Substitutions in a nanobody against a thioesterase superfamily protein

The target is a thioesterase superfamily protein.

Target sequence: MDNGICEAVVKHDKKYDGIYESFHGGLLMTVADSISAFALLTLAGAEAKITTTDMNIRFLAACRTDVRAVARVIKHGRTLAPVAVDLYDMNNVHVAVAQVNYIILKPFNG

Starting nanobody, numbered sequentially along the chain: EVQLQASGGGLVQPGGSLRLSCAASGITVSSYNMSWYRQAPGKQREVVATIDSSGLIIYQDSVEGRFTISRDMAKNTVYLQMNSLKPEDTAVYFCNAKTYGLDGDNYWGQGTQVTVSS

Nothing here is measured in a lab: the structures and the effect of every substitution are computed predictions.

(1) As for p.Lys98Arg, the binder is predicted to end up binding about as well as before. In the binder's CDR3, Lys98 hydrogen bonds to the backbone of target Ala46. Arginine keeps that bond and also reaches the backbone of target Ala48, but this brings no evident benefit. The starting nanobody remains the parent sequence.

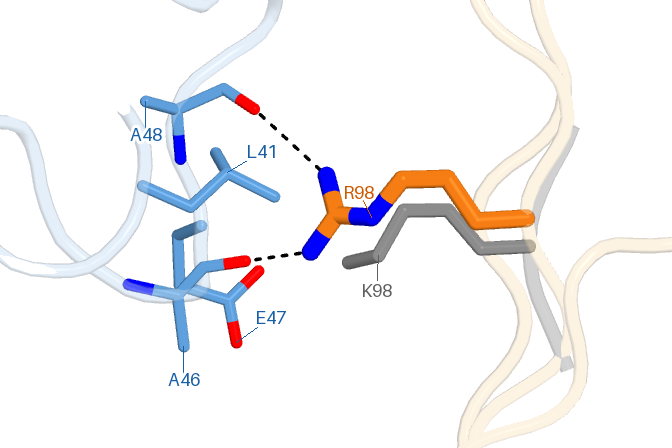
The p.Lys98Arg substitution, with the old side chain in gray, the new one in orange, and target Leu41, Ala46, Glu47 and Ala48 in blue. Each close-up shows one of several predicted models, with close polar atoms joined by dashes; some don't hold up in repeat predictions, and the text doesn't count them.

(2) If p.Tyr100Pro is made, predicted binding to the target is far poorer. Tyr100 in CDR3 rests against a nonpolar patch formed by target Ala37, Leu41 and Ile50. The variant cannot be placed reliably on the target and is dropped. Proline removes the aromatic ring and restricts the backbone, and either change could be responsible.

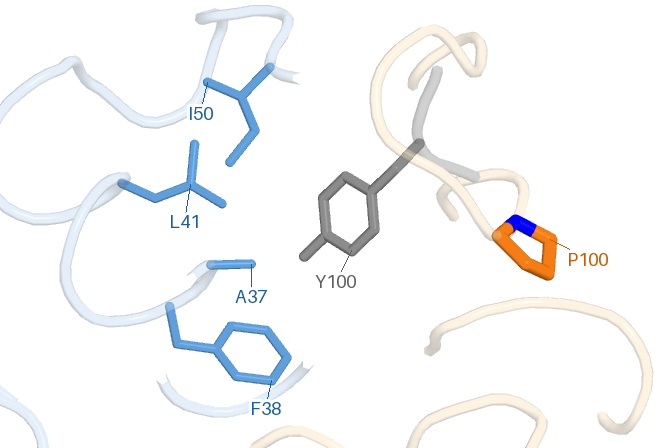
The p.Tyr100Pro variant laid onto the parent's pose, beside target Ala37, Phe38, Leu41 and Ile50.

(3) If the binder undergoes p.Asn106Arg, its complex with the target is expected to form less readily. Asn106 in CDR3 hydrogen bonds to target Glu47. Arginine might seem a natural partner for that acid, yet no dependable binding arrangement emerges. The longer side chain may not fit there, and asparagine stays.

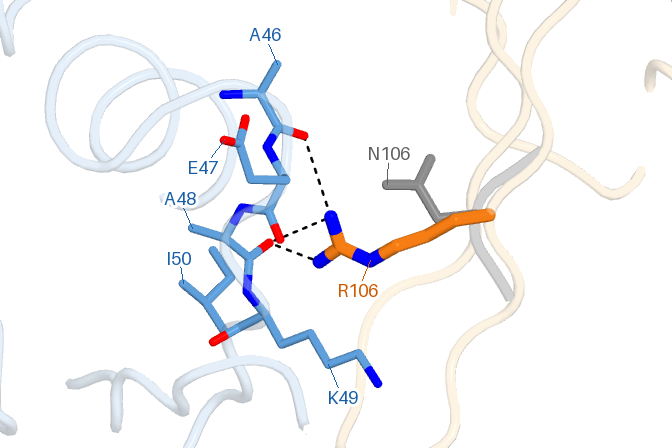
The p.Asn106Arg substitution with the target stretch from Ala46 to Ile50.

(4) The predicted effect of p.Tyr59His is that binding gets neither stronger nor weaker. Tyr59 in CDR2 only grazes target Met1 and Glu7, and histidine makes no lasting contact, so little changes at the interface. The parent sequence is kept.

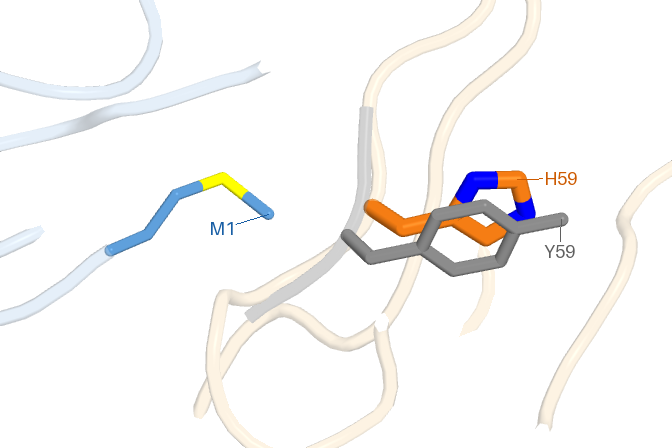
The p.Tyr59His substitution near target Met1.

(5) By the model's reckoning, the p.Ile58Tyr variant is a far stronger binder than the parent sequence. Ile58 in CDR2 lies against target Met1, Ala8, Ile35 and Phe38. Tyrosine gives up Met1, keeps the others and adds target Cys6 and Ser34, while hydrogen bonding to Ser34 and the backbone of Ile35. A ring tipped with a hydroxyl seems well suited to this largely nonpolar site with polar groups within reach. Other contacts adjust: binder Val47 moves from target Met1 to Leu41 and Thr42, binder Arg45 meets target Ala46, and binder Lys98 loses its bond to that alanine. This variant becomes the parent sequence.

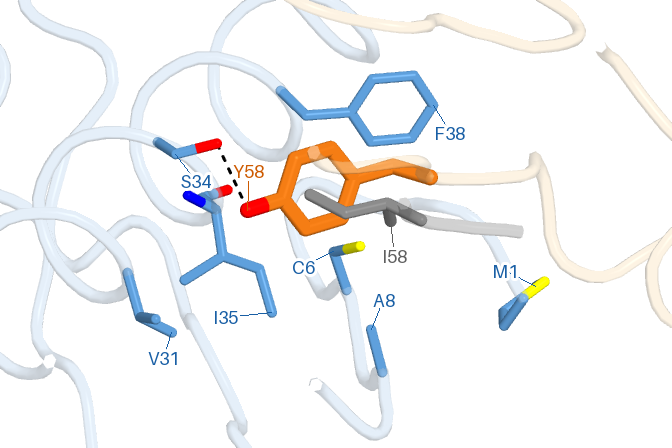
The p.Ile58Tyr substitution among target Met1, Cys6, Ala8, Ser34, Ile35 and Phe38.

(6) With p.Tyr59Val, the binder is predicted to underperform the parent sequence. Binder Tyr59 now just brushes target Phe38, whereas Val59 forms a backbone-to-backbone hydrogen bond with target Val9 and the nanobody shifts. CDR2 gains contacts with target Lys11 and Leu27, but framework Tyr37 and Arg45 leave target Ala46, and framework Val47 leaves target Leu41. The gains apparently fail to repay the losses, and the variant is set aside.

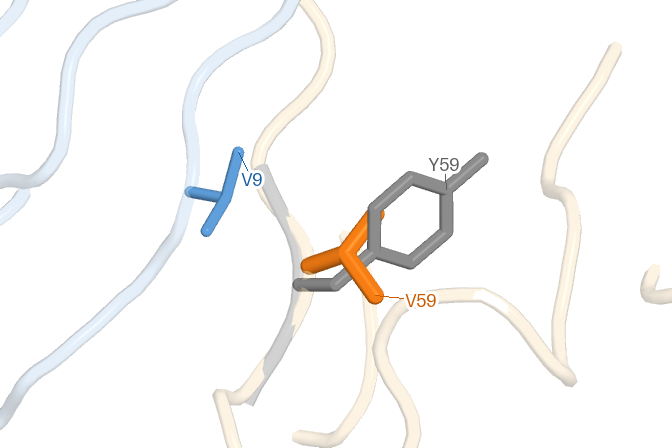
The p.Tyr59Val substitution near target Val9, with the parent laid onto the new pose.

(7) As for p.Asp52Leu, the binder ends up with far worse predicted binding. Asp52 in CDR2 hydrogen bonds to target Ser34, which a leucine side chain cannot do. The variant's position on the target is uncertain, so the missing bond is only a plausible cause. Aspartate is retained.

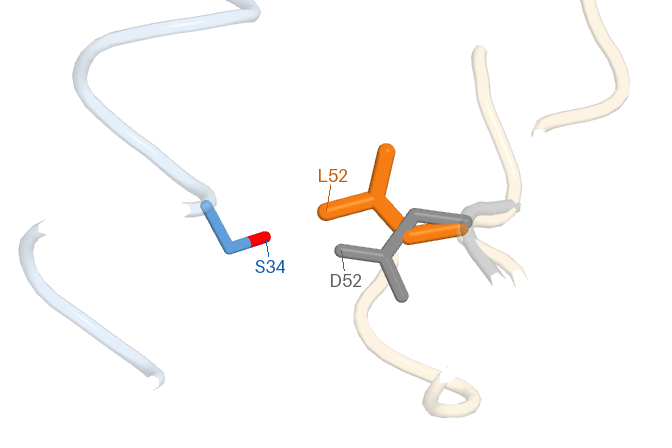
The p.Asp52Leu variant laid onto the parent's pose, beside target Ser34.

(8) If p.Tyr100Asn is made, binding to the target is expected to be poorer. Binder Tyr100 covers target Ala37 and Ile50, while asparagine hardly reaches Ile50. Elsewhere, binder Asn33 and Asp52 pick up target Phe38, binder Val47 swaps target Phe38 and Leu41 for Met1, and binder Arg45 leaves target Ala46. A small polar amide is probably a poor match for the nonpolar patch, and it is not kept.

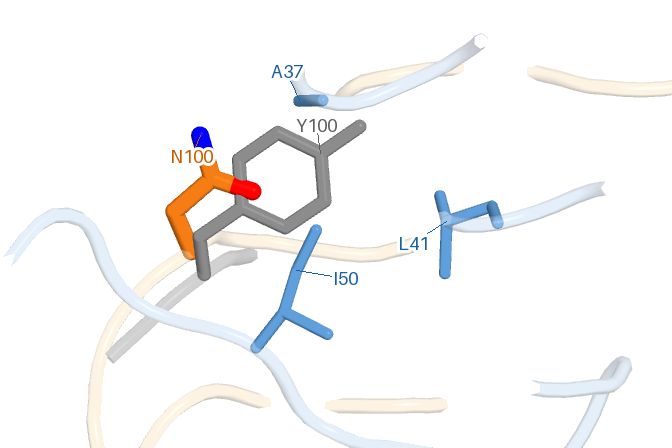
The p.Tyr100Asn substitution with target Ala37, Leu41 and Ile50.

(9) The computed effect of p.Tyr100Arg is that binding gets weaker. Arginine exchanges the packing against target Ala37 and Ile50 for a salt bridge with target Asp33 and hydrogen bonds to its backbone and to target Thr52. The surrounding contacts rearrange much as they do with asparagine. The new polar bonds may not cover the cost of stripping water from charged groups and leaving the nonpolar patch. The parent sequence stands.

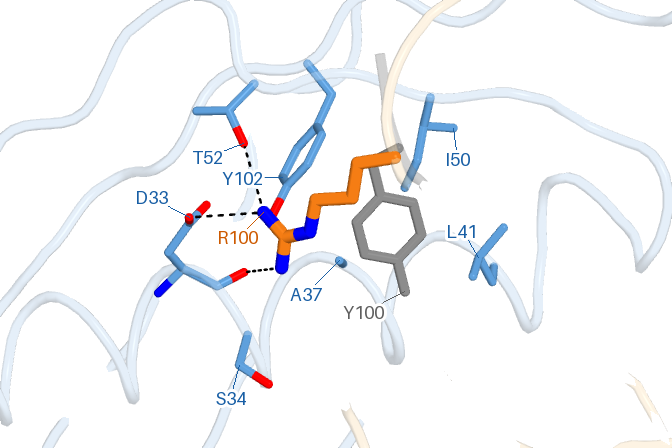
The p.Tyr100Arg substitution with target Asp33, Ala37, Ile50 and Thr52.

(10) By the model's reckoning, the p.Tyr100Ile variant is a stronger binder than the parent sequence. Of tyrosine's partners, target Ala37 and Ile50, isoleucine holds on to Ile50. Binder Asn33 gains target Phe38, and binder Val47 and Tyr58 gain target Met1. Much of this rearrangement also accompanies asparagine and arginine, so the contacts explain the gain only in part. A compact hydrophobic side chain may simply fit the patch best. Ile100 joins Tyr58 in the parent sequence.

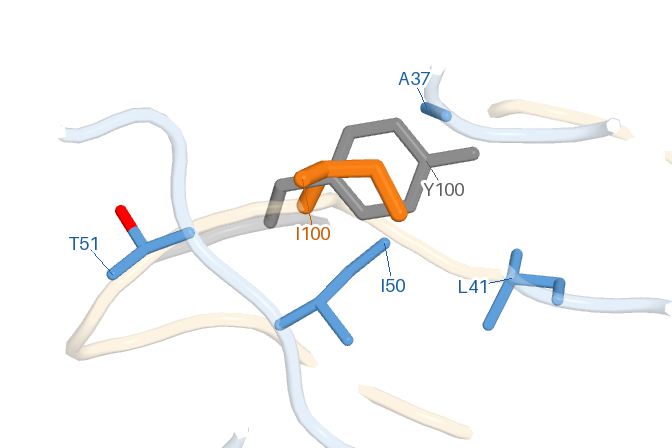
The p.Tyr100Ile substitution with target Ala37, Leu41, Ile50 and Thr51.

(11) With p.Asp105Tyr, the binder is predicted to fall far short of the parent sequence. Asp105 in CDR3 has only a glancing contact with target Phe108, and the variant yields no trustworthy complex. So faint a contact does not explain the loss, though an effect on the loop's shape is possible. Aspartate stays.

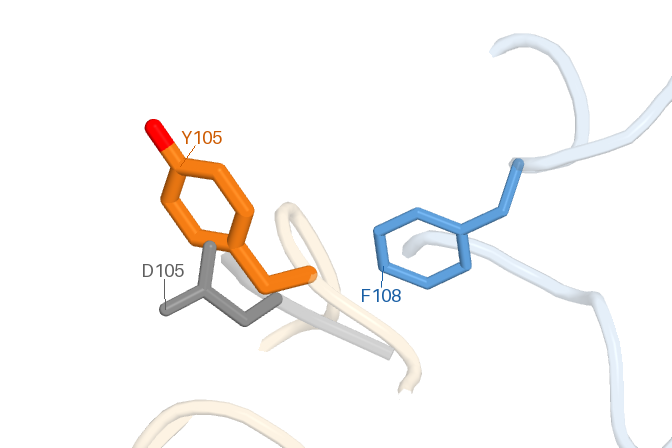
The p.Asp105Tyr variant laid onto the parent's pose, near target Phe108.

(12) As for p.Tyr58Asn, the binder is expected to end up binding far worse. Asparagine still touches target Met1 and Cys6 and bonds to the backbone of target Glu7. However, it loses tyrosine's packing against target Ala8, Ser34, Ile35 and Phe38, along with the hydrogen bonds to Ser34 and Ile35. Binder Leu56 also parts from target Val31. A polar group without the ring's reach and surface appears insufficient, so Tyr58 is kept.

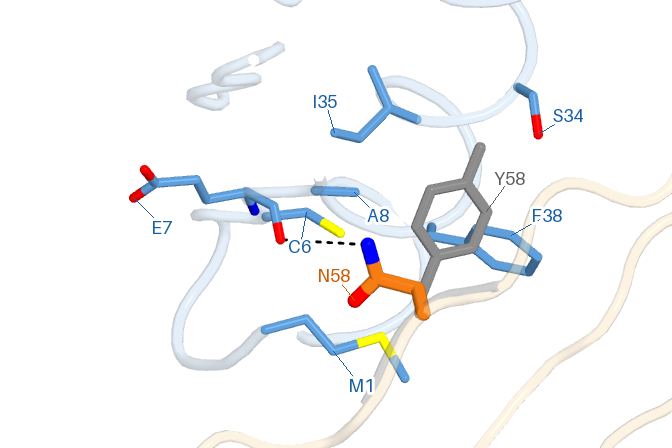
The p.Tyr58Asn substitution among target Met1, Cys6, Glu7, Ala8, Ser34, Ile35 and Phe38.

(13) If p.Thr50Trp is made, modelled binding to the target is far poorer. Thr50 in CDR2 sits against target Phe38, which binder Asn33 and Tyr58 also contact. With tryptophan, the nanobody cannot be positioned with any certainty. There is probably no room for an indole ring here, and the variant is discarded.

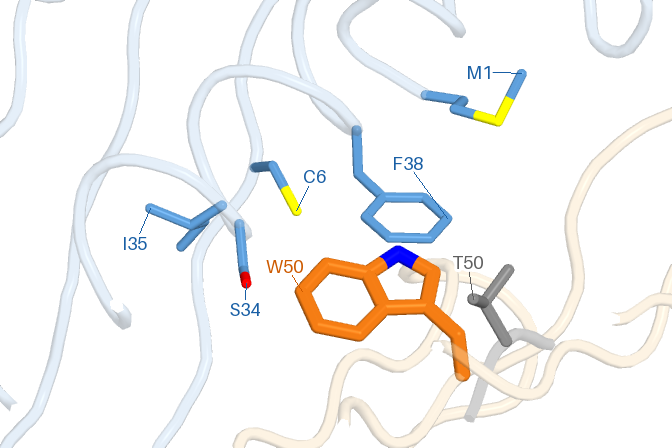
The p.Thr50Trp substitution with target Met1, Cys6, Ser34, Ile35 and Phe38.

(14) If the binder now undergoes p.Lys98Arg, its complex with the target is predicted to form more readily. In the current parent sequence, Lys98 leans on target Leu41 and again bonds to the backbone of target Ala46. Arginine preserves both contacts, and its broad guanidinium group can also bond to the backbone of target Ala48. The same substitution is neutral in the starting nanobody, which suggests that its value depends on the setting created by Tyr58, Ile100 or both. Arg98 is carried forward.

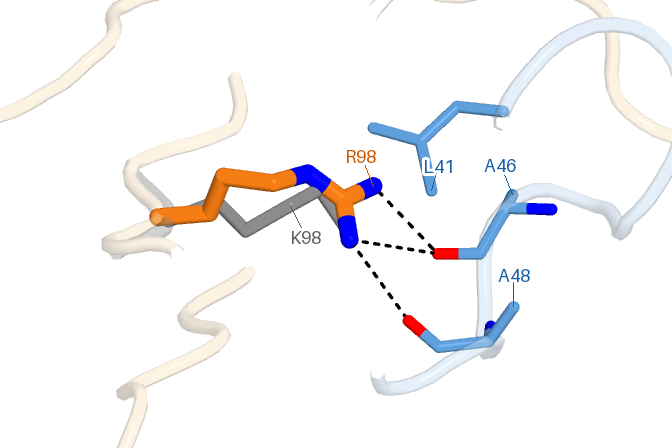
The p.Lys98Arg substitution with target Leu41, Ala46 and Ala48.

(15) The expected effect of p.Arg98Tyr is that binding gets much weaker. Tyrosine lies against target Ala37 and Leu41 but forfeits the bonds to the backbone of target Ala46 and Ala48. The nanobody shifts, separating binder Asn33, Val47 and Leu56 from target Phe38, Met1 and Val10, respectively. Binder Asp61 also comes near the similarly charged target Glu7. Packing alone seems unable to replace the hold on the target loop, so arginine remains.

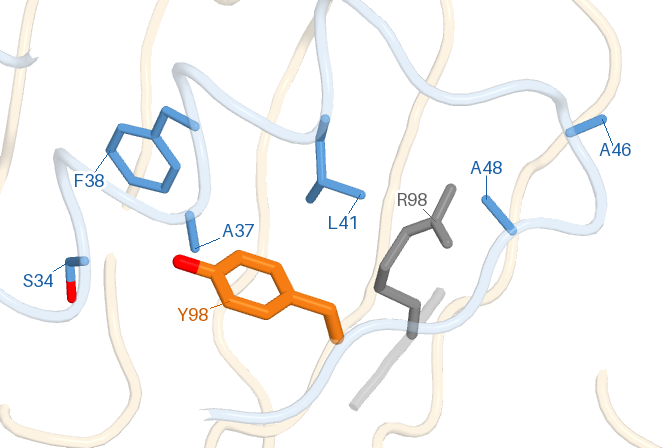
The p.Arg98Tyr substitution with target Ala37, Phe38, Leu41, Ala46 and Ala48.

(16) By the model's reckoning, the p.Asp52Val variant is a weaker binder than the parent sequence. Valine trades the hydrogen bond to target Ser34 for nonpolar contact with target Phe38. Together with the leucine result, this suggests that the polar bond is worth more here than added hydrophobic surface. The substitution is not adopted.

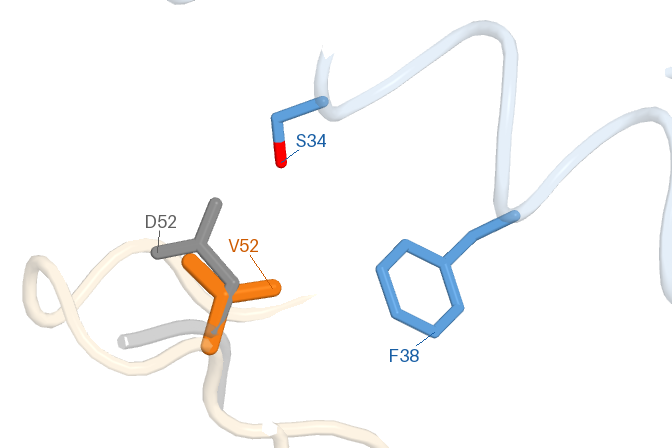
The p.Asp52Val substitution with target Ser34 and Phe38.

(17) With p.Tyr59Trp, the binder is predicted to underperform the parent sequence by a wide margin. The backbone of binder Tyr59 now hydrogen bonds to that of target Met1. Tryptophan could in principle do the same, but the variant has no reliable placement. The contacts do not show why, although extra bulk might disturb this part of CDR2. Tyrosine stays.

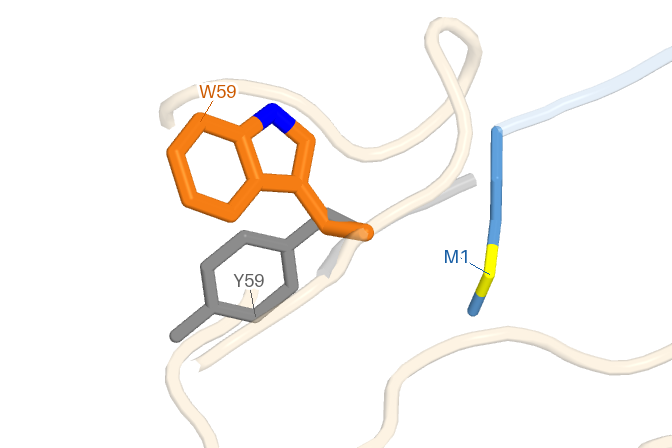
The p.Tyr59Trp variant laid onto the parent's pose, near target Met1.

(18) As for p.Gly104Thr, the binder ends up binding far worse in the prediction. Gly104 in CDR3 only skims target Lys49. Threonine makes fuller contact with it, but the nanobody moves and binder Leu102 loses target Thr51. Glycine may allow a turn or a close approach that a branched side chain prevents, and it is retained.

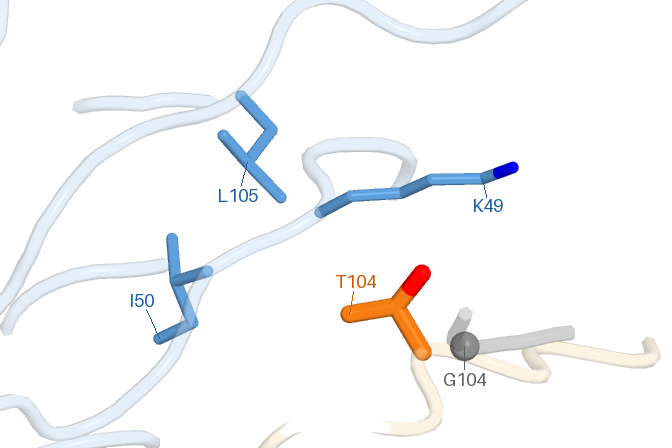
The p.Gly104Thr substitution with target Lys49, Ile50 and Leu105.

(19) If p.Asn33Gly is made, binding to the target is predicted to be poorer. Asn33 in CDR1 rests on target Phe38, while glycine keeps no stable contact. Binder Tyr58 also loses its packing against target Ser34, so asparagine may help seat the nanobody on this helix. The parent sequence is unchanged.

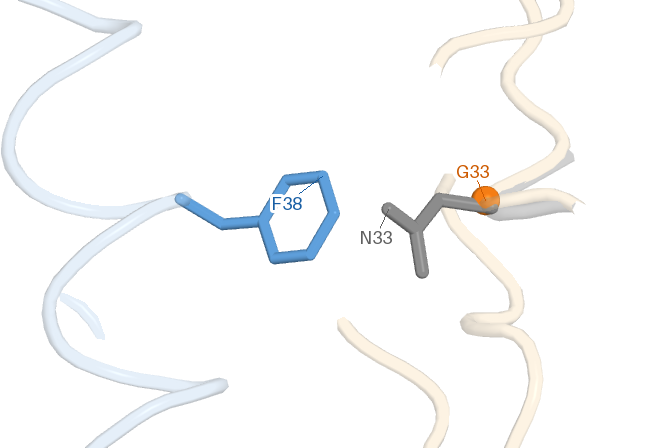
The p.Asn33Gly substitution beside target Phe38.

The best design overall is p.Ile58Tyr/p.Lys98Arg/p.Tyr100Ile. It is predicted to bind far better than the starting nanobody, and its interface is modelled with confidence.

Final sequence: EVQLQASGGGLVQPGGSLRLSCAASGITVSSYNMSWYRQAPGKQREVVATIDSSGLIYYQDSVEGRFTISRDMAKNTVYLQMNSLKPEDTAVYFCNARTIGLDGDNYWGQGTQVTVSS

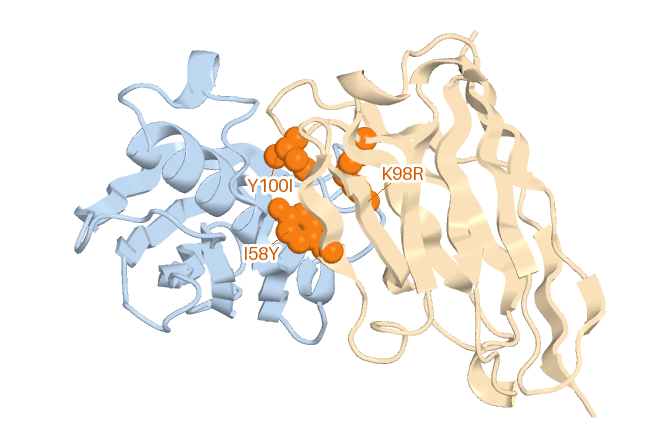
The whole final complex, with the target in pale blue, the binder in pale orange, and the side chains of binder Tyr58, Arg98 and Ile100 as orange spheres.

The predictions favor a binder that grips the target helix around Ser34 and Phe38 together with the stretch from Ala46 to Thr51. At binder position 58 they favor tyrosine, which combines broad packing with hydrogen bonds to the helix. At position 100 they favor a compact hydrophobic side chain, isoleucine, which in the final complex meets target Ala37 and Ile50. With these in place, position 98 does best with arginine, bonding to the backbone of target Ala46 and Ala48.

Around that core, the predictions favor modestly sized binder residues against target Phe38 (Asn33 and Thr50), hydrogen-bonding partners at binder Asp52 and Asn106, and keeping Tyr59, Gly104 and Asp105. Binder Tyr37, Val47, Leu56, Asp61, Gly101, Leu102 and Trp108 also contact the target, but their alternatives are untested.

The changes the predictions disfavor are nonpolar replacements at binder position 52, asparagine at 58, tyrosine at 98, and proline, asparagine or arginine at 100. They also argue against glycine at 33, valine or tryptophan at 59, and the larger side chains tried at 50, 104, 105 and 106. In these variants, a new local contact does not improve predicted binding when it comes with a shift of the whole nanobody.